Target, helix-turn-helix DNA binding domain protein: MSETQWRLRDVDNRGPDGEPHEVTGAPKDLIAYLDGPVRRDLIGAQGAELLTQLIAACNDGDMATARTVGPKLSIYTEEVAP

Starting antibody Fv (chains numbered sequentially and marked H: and L:, with target residues unprefixed): VH: DVQLQESGPSLVKPSQTLSLTCSVTGDSISFGLWSWIRKFPGNRLEYMGYVNSKGRTNYNPSLKSRISITRDTSKNQYYLDLNSVTTEDTATYYCANGNFEYWGQGTLVTVSA VL: DIVLTQSPATLSVTPGNSVSLSCRASQSVSDYLHWYQQKSHESPRLLIKYASTRESGIPSRFRGRGRGTRFRLSINSVETEDFGMYFCQQDKRLPLTFGGGTKLEIK

Predicted structure:
Amino acid sequence: MSETQWRLRDVDNRGPDGEPHEVTGAPKDLIAYLDGPVRRDLIGAQGAELLTQLIAACNDGDMATARTVGPKLSIYTEEVAP
Amino acid sequence: DVQLQESGPSLVKPSQTLSLTCSVTGDSISFGLWSWIRKFPGNRLEYMGYVNSKGRTNYNPSLKSRISITRDTSKNQYYLDLNSVTTEDTATYYCANGNFEYWGQGTLVTVSA
Amino acid sequence: DIVLTQSPATLSVTPGNSVSLSCRASQSVSDYLHWYQQKSHESPRLLIKYASTRESGIPSRFRGRGRGTRFRLSINSVETEDFGMYFCQQDKRLPLTFGGGTKLEIK
């Protein structure tokens, strides 16, 4: 059985070509990016709470929550075929 | 669920500013991306721009400095201003969220003398 | 800008028959290509995201395929409710762009 892979796109973190930053890996591997300093532009307790919820969804492999919470942070996550 | 609704005048004179409001319910505009798209006569769709969760904007270069997208988070509304319009700006204007999953119903704006 | 070219411009079909719509990108968009349906007097409706993933509630007769620069939307056994405009859209890079559309009409 192939391991489930997720693709995360951070639409607010774009390179000079206008392409969003992209991370592909197992759900838990995405946590390193989310827990990093790039998301410093979150504002207020509710933004921090949403990020906590997204990290928890990655830790639990919970795509439904990731798809609900991620877009509120301009982060889009999809399952990808191995 | 998320609903978006455009409002504003249906007729604008050339050289004036086209101003539209998008009212959002079921989600907060403090988070995510909020976009404007227009459809010209002849069914051509054009991405106009968005405003993000920090109030920063991205605009289609085709609109240059004529476009301004702003928001009022206390009203849960975001706005389009398009300056110096011509008859070529006649279109149906839509607001939509960042991945274009939710769209407003659209409002036709005619630019005519 | 990434130009998306859709063909044919108009496709006439008898209900029950199957059709395939084409979208070609001027440069690779990977799988960041999405399909929308727009019926008369309605807003666009997302059908297919990421080239091949059906949006929730979209009937299985709609299928997308492709990667890179060539994409197709297939509709098996077209139903009368399927007539209208179909657009592809890329979000690989800004500015986001749409194809010129294919009109699906009754033969």

All structures and binding changes described here are a computational model's predictions, not observations.

## Variant 1

H:D27W/L:K92Q/L:R93H appears to impair binding to the target. The tryptophan in CDR-H1 rests against P71 and K72 but gives up the aspartate's salt bridge to K72. In CDR-L3, both salt bridges to E19 go: the glutamine only grazes that loop, and the histidine hydrogen-bonds to the D17 backbone. The pose also shifts. Lost charge pairing is a plausible cause, and the starting sequence remains the working design.

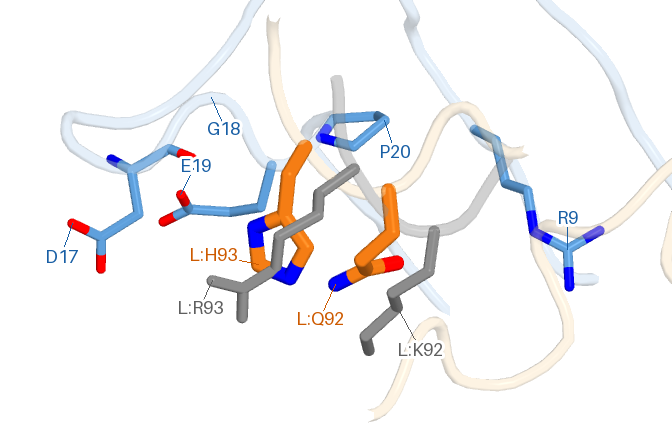
L:K92Q and L:R93H beside R9 and D17 to P20, with old side chains gray, new ones orange and target residues blue. Each close-up shows one of several predicted models, with close polar atoms joined by dashes; the discussion ignores those that don't recur across predictions.

## Variant 2

With H:G32K/H:N52Q/L:D31K, the binder is predicted to bind far less tightly. Originally, H:G32 makes a backbone hydrogen bond with K72, H:N52 hydrogen-bonds to D12, and L:D31 pairs with R7. The variant cannot be placed reliably, so its contacts are unknown. Lysines introduced near K72 and R7 could well be repelled.

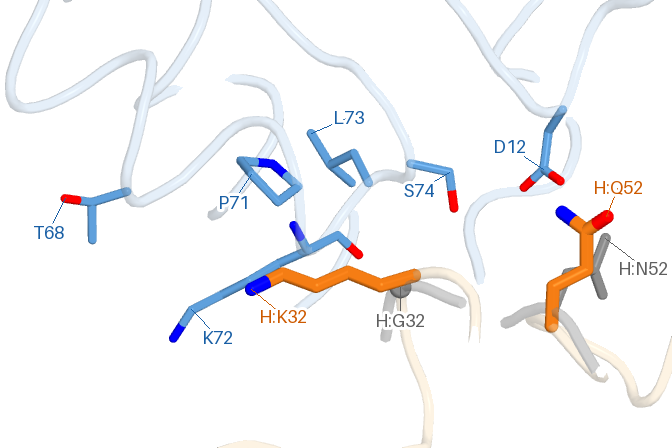
H:G32K and H:N52Q laid onto the earlier pose, near D12, T68 and P71 to S74.

## Variant 3

For L:R93L, predicted binding deteriorates relative to the working design. Leucine touches G18 but cannot replace the arginine's salt bridge to E19, and light-chain contacts with E78 also fall away. This acidic loop seems to prefer a positive partner.

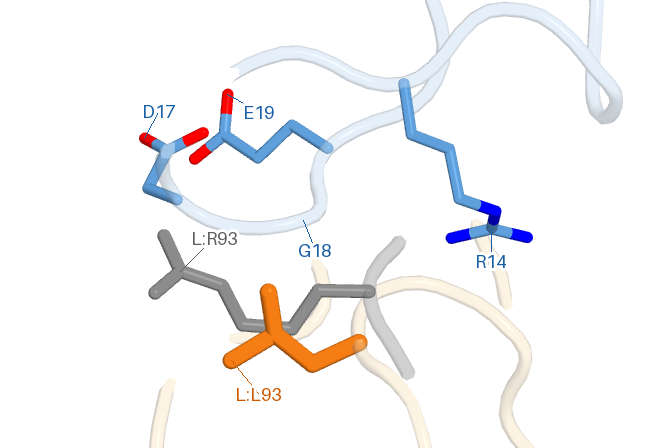
L:R93L with R14, D17, G18 and E19.

## Variant 4

The modelled grip of the H:S53L variant on the target tightens. The CDR-H2 serine only brushes D12, whereas leucine lies against I43 and hydrogen-bonds through its backbone to Q46. Elsewhere, H:Y50 gains a hydrogen bond to D12, and L:L94 one to the G18 backbone. A larger nonpolar side chain probably makes use of hydrophobic surface that serine leaves uncovered. This becomes the working design.

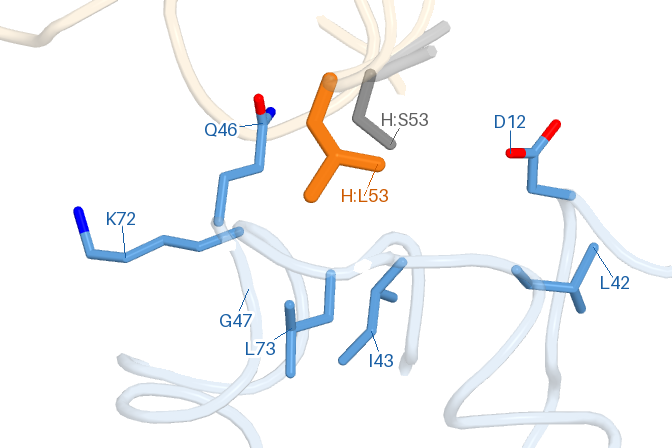
H:S53L among D12, I43, Q46, K72 and L73.

## Variant 5

Against the target, H:L33Q/L:R54L makes for a better predicted binder. In CDR-H1, leucine sits against V11, D12 and S74; glutamine stays against S74 and hydrogen-bonds to D12, which suits these polar surroundings. H:L53 trades I43 and Q46 for L73, and H:K54 gains a salt bridge to D41. Position L:54 has no lasting target contact either way, so the glutamine is the likelier contributor, though it is not isolated. Both mutations carry forward.

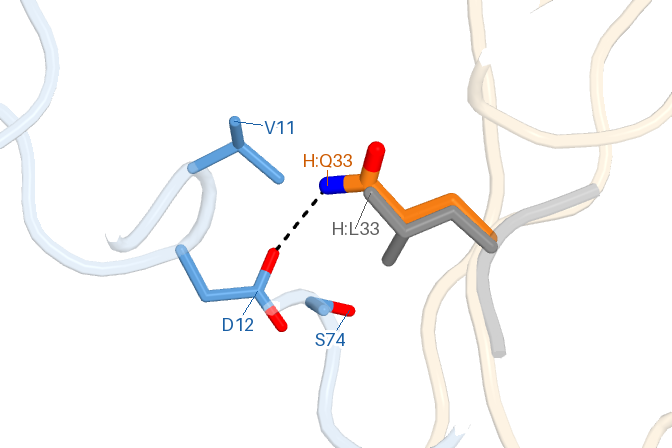
H:L33Q with V11, D12 and S74.

## Variant 6

If the binder takes on L:Y32N, its engagement with the target will likely be severely impaired. The CDR-L1 tyrosine both lies against and hydrogen-bonds to R7, R9 and E22. Asparagine retains only a hydrogen bond to R9. It is probably too short to span these strand residues, and it offers the arginines no aromatic face.

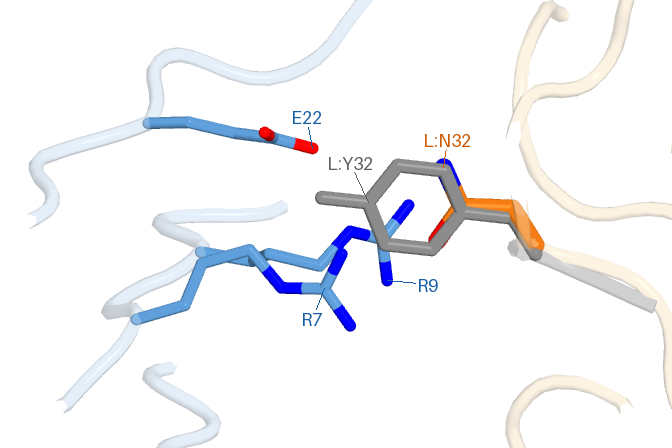
L:Y32N with R7, R9 and E22.

## Variant 7

H:N58Y/L:T53K/L:L94W is predicted to improve binding. Two previously idle positions join the interface: H:Y58 leans on D12, and L:K53 forms a salt bridge with E78 despite the nearby positive R67. L:W94 keeps leucine's R14 contact and backbone bond to G18, and now also covers G18. H:Q33 switches its hydrogen bonding from D12 to S74, Y76 and the P71 backbone, while H:D27 loses its bridge to K72. The gain cannot be assigned to one mutation, and all three enter the working design.

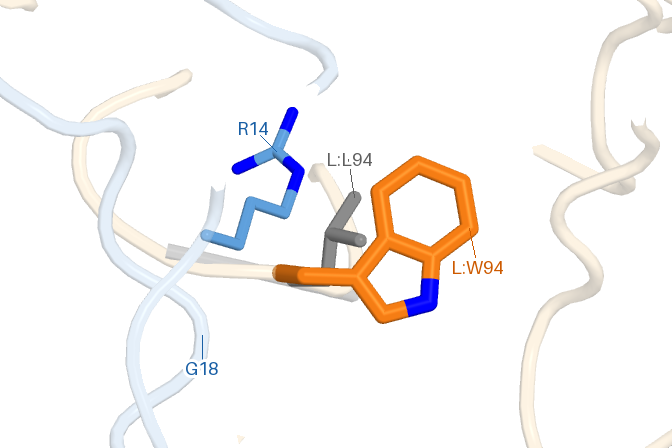
L:L94W with R14 and G18.

## Variant 8

With L:Y32E/L:R93N, the binder appears to bind the target less tightly. Glutamate forms a salt bridge with R9, but it loses the tyrosine's hydrogen bonds to R7 and E22 and puts negative charge beside E22. Asparagine only skims the D17 to E19 loop that arginine held, and L:K92 swaps E19 for E22. Either mutation could account for the decline.

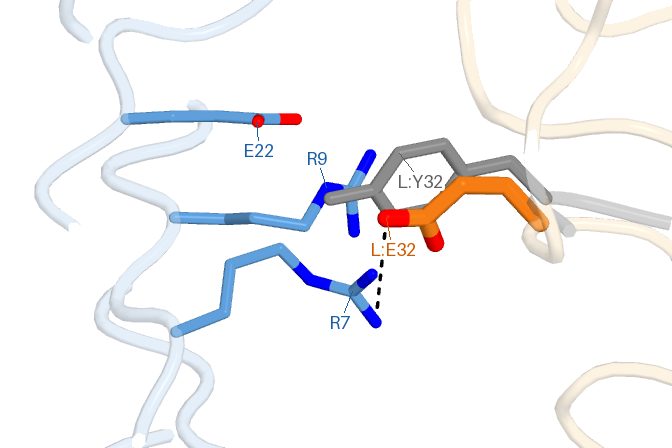
L:Y32E with R7, R9 and E22.

## Variant 9

Relative to the working design, computed binding deteriorates with H:Q33L/L:K92R. Arginine reproduces the lysine's salt bridge to E19. Leucine still touches V11 and S74 but cannot make the glutamine's hydrogen bonds to P71, S74 and Y76. Together with variant 5, this suggests a preference for glutamine at H:33, although neither variant changes that position alone.

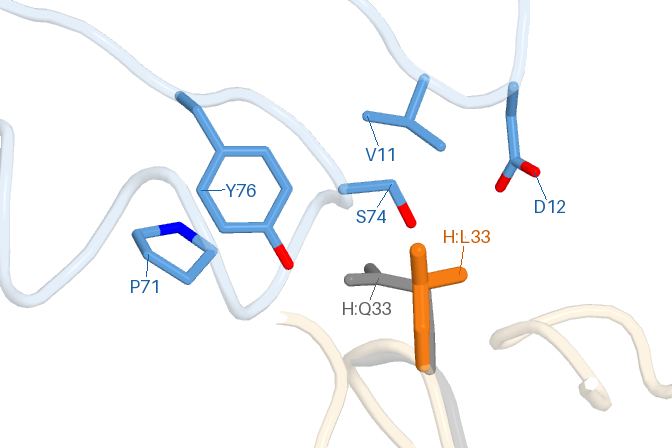
H:Q33L with V11, D12, P71, S74 and Y76.

## Variant 10

The predicted grip of H:G32I/L:D91E/L:W94F loosens sharply. Isoleucine touches K72 but loses the glycine's backbone hydrogen bond, and neighbouring H:Q33 lets go of the P71 backbone. L:E91 keeps a backbone bond to R9 but not the salt bridge, so acid length may matter here. Phenylalanine preserves the tryptophan's contacts, making it the least likely cause.

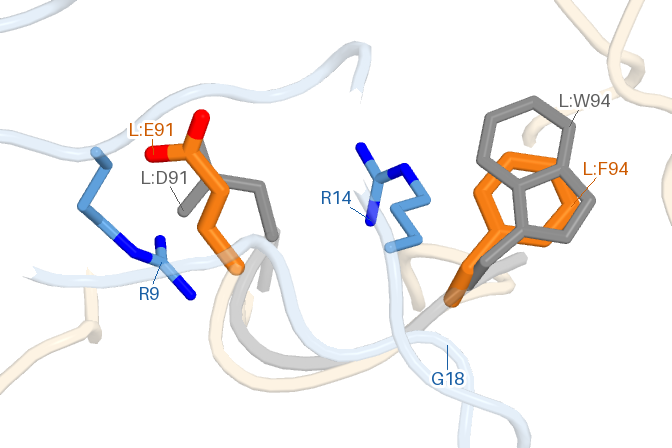
L:W94F and L:D91E with R9, R14 and G18.

## Variant 11

L:K53R makes for an essentially unchanged binder in the prediction. Arginine keeps the CDR-L2 salt bridge to E78 and now touches R67, whose like charge remains close. Either basic residue seems to serve, and the working design keeps lysine.

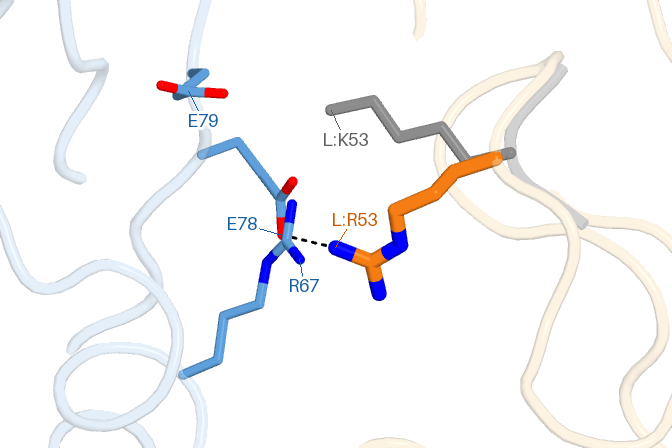
L:K53R with R67, E78 and E79.

## Variant 12

If the binder takes on H:F31H/L:R93K/L:W94L, its engagement will likely be impaired. Histidine adds a hydrogen bond to Q46 and keeps phenylalanine's contacts with L50 and K72, but leaves G47. L:K93 holds E19 while releasing D17 and G18, and L:L94 covers less of G18. H:Q33 also returns from P71 and S74 to D12. The cost may come from a polar ring beside L50, reduced loop coverage, or both.

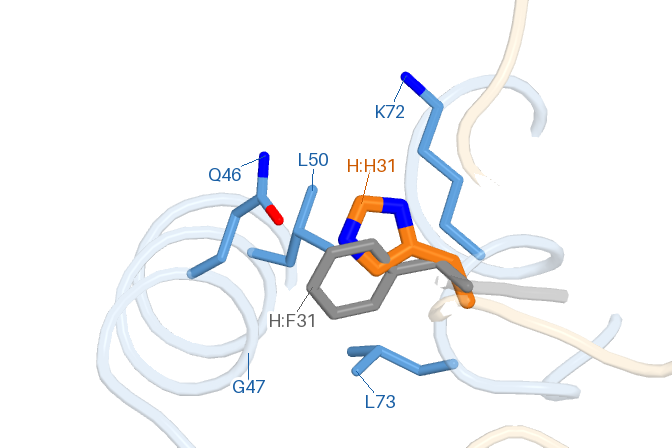
H:F31H with Q46, G47, L50, K72 and L73.

## Variant 13

L:R93K alone appears to have no appreciable effect on binding. Lysine keeps the salt bridge to E19 without arginine's contacts to D17 and G18. Set against the leucine of variant 3, this suggests that charge is what counts here, and that variant 12 suffers mainly from its other mutations. Arginine stays in the working design.

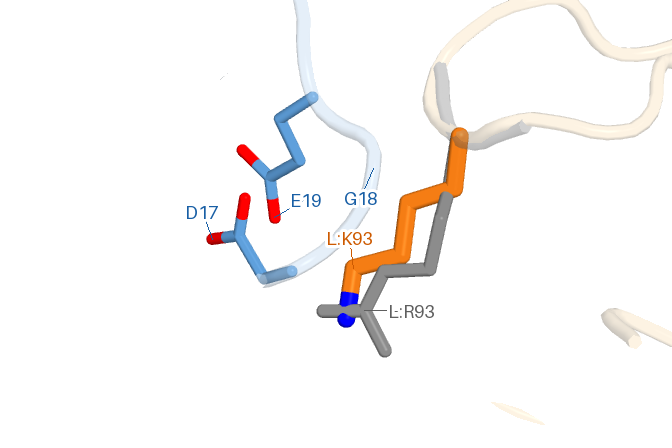
L:R93K with D17, G18 and E19.

## Variant 14

With H:F31L/H:Y50K/L:D91N, the binder is expected to bind much less tightly. Leucine keeps Q46 and L50 but loses G47 and K72. H:K50 exchanges tyrosine's hydrogen bonds to D12 and the V11 backbone for a D12 salt bridge, at the price of sitting near the positive R14. L:N91 retains the backbone bond to R9 but, being neutral, loses the salt bridge. Several anchors change at once, so the individual costs are unclear.

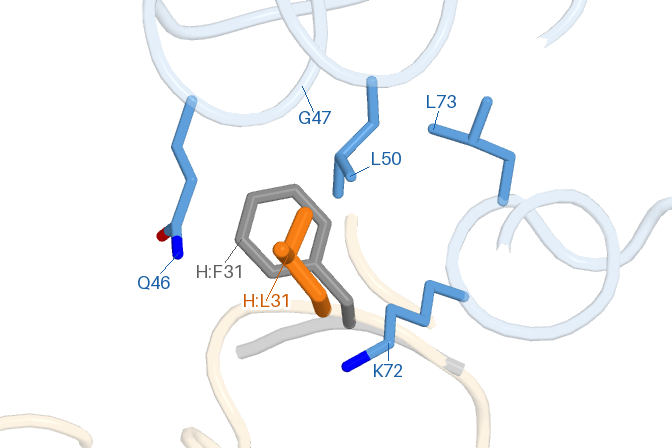
H:F31L with Q46, G47, L50, K72 and L73.

## Variant 15

With H:F31L alone, predicted binding remains about level with the working design. Leucine meets Q46, L50 and K72, missing only G47, so this helical patch seems to accept a nonpolar side chain without a ring. That points to H:Y50K, L:D91N or both as the trouble in variant 14. The working design keeps phenylalanine.

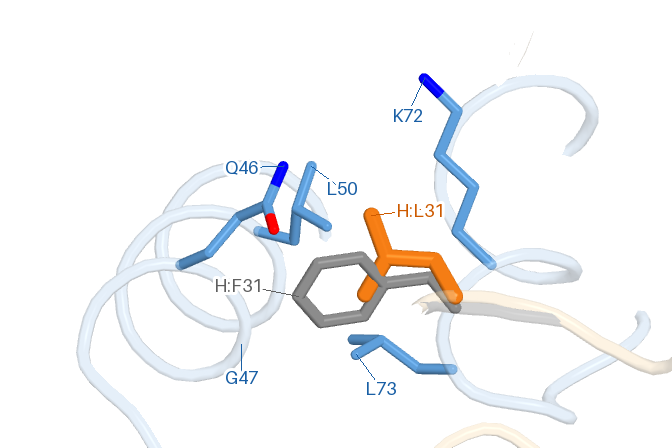
H:F31L on its own, with Q46, G47, L50, K72 and L73.

## Variant 16

The modelled grip of the H:G32E variant loosens. Glutamate keeps the backbone bond to K72 and lies against P71 and K72, and H:D27 regains its salt bridge. However, H:Q33 loses its P71 hydrogen bond and its close fit against Y76, and H:Y58 leaves D12. A side chain here may crowd the neighbouring glutamine or alter a loop shape that glycine permits.

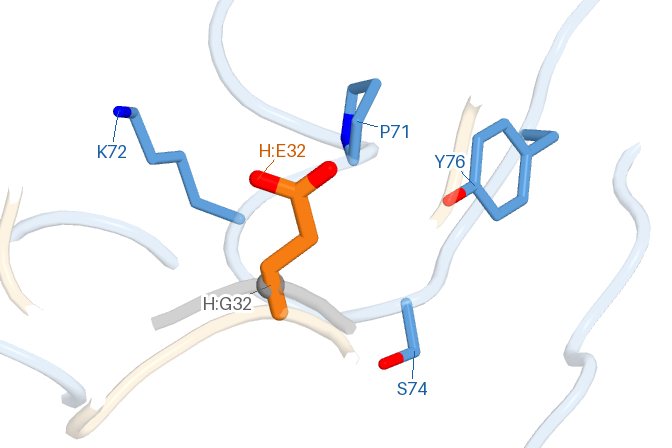
H:G32E with P71, K72, S74 and Y76.

## Variant 17

H:G32D/H:Y50D makes for a far worse predicted binder. H:D32 preserves the backbone bond to K72, but H:Q33 suffers the same losses as in variant 16. H:D50 forfeits tyrosine's hydrogen bonds to V11 and D12 and hardly reaches R14. A new salt bridge from H:K54 to D12 does not compensate. The larger drop suggests that losing the tyrosine adds to the cost of replacing glycine.

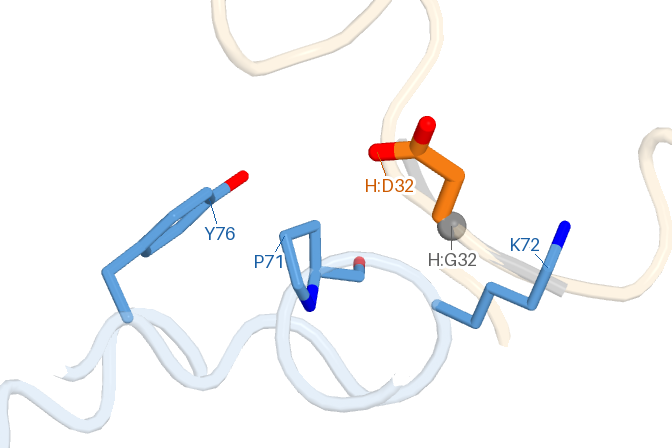
H:G32D with P71, K72 and Y76.

## Variant 18

If the binder takes on H:G32P/L:Y32E, its engagement will likely be greatly impaired. The binder adopts a different pose. Proline, which has no backbone NH and restricts the loop's shape, loses the hydrogen bond with K72 and scarcely meets it. L:E32 pairs with R9 but gives up tyrosine's bonds to R7 and E22, landing near the like-charged E78. Both positions are sensitive in other variants, so both mutations may contribute.

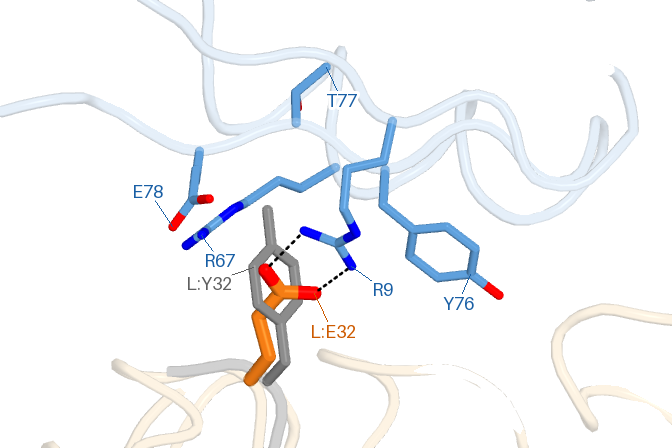
L:Y32E with the old binder laid onto the new pose, near R9, R67 and Y76 to E78.

## What the predictions favor

The best design overall is variant 7, carrying H:L33Q/H:S53L/H:N58Y/L:T53K/L:R54L/L:L94W. It is predicted to bind far better than the starting design, with a confidently modelled interface.

Final sequence: VH: DVQLQESGPSLVKPSQTLSLTCSVTGDSISFGQWSWIRKFPGNRLEYMGYVNLKGRTYYNPSLKSRISITRDTSKNQYYLDLNSVTTEDTATYYCANGNFEYWGQGTLVTVSA VL: DIVLTQSPATLSVTPGNSVSLSCRASQSVSDYLHWYQQKSHESPRLLIKYASKLESGIPSRFRGRGRGTRFRLSINSVETEDFGMYFCQQDKRWPLTFGGGTKLEIK

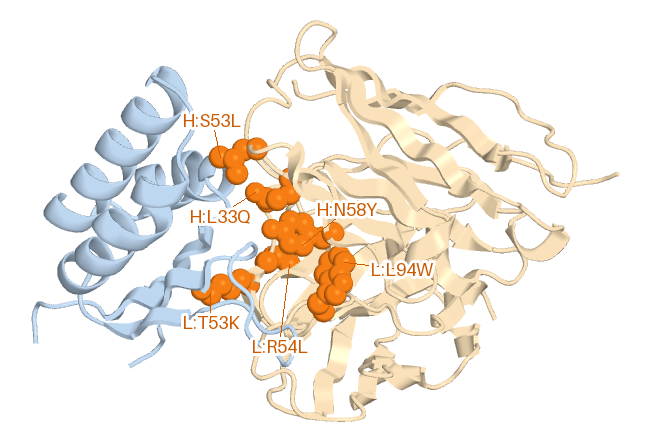
The final complex, with the target pale blue, the binder pale orange and side chains that differ from the start as orange spheres.

On the heavy chain, the predictions favor nonpolar side chains against the target's helices: phenylalanine or leucine at H:31 beside L50, and leucine at H:53 beside L73. Between them they favor glycine at H:32, backbone-bonded to K72, and glutamine at H:33, bonding to P71, S74 and Y76. Around D12, the best design uses H:Y50, H:N52 and H:Y58, although none is tested alone.

On the light chain, they favor tyrosine at L:32 across R7, R9 and E22, with aspartates at L:31 and L:91 pairing with the arginines. The acidic E19 calls for positive charge from L:92 and L:93. Lysine and arginine serve equally at L:93, as they do at L:53 opposite E78. Tryptophan at L:94 covers R14 and G18, but its benefit is seen only in combination.

The clearest things to avoid are a side chain at H:32, a shorter polar replacement for L:Y32, and loss of charge at L:93. Variants that change L:D91 or put a charge at H:50 also fare very poorly in the predictions, always alongside other mutations. A new salt bridge is no reason to expect tighter binding when it displaces a well-placed tyrosine.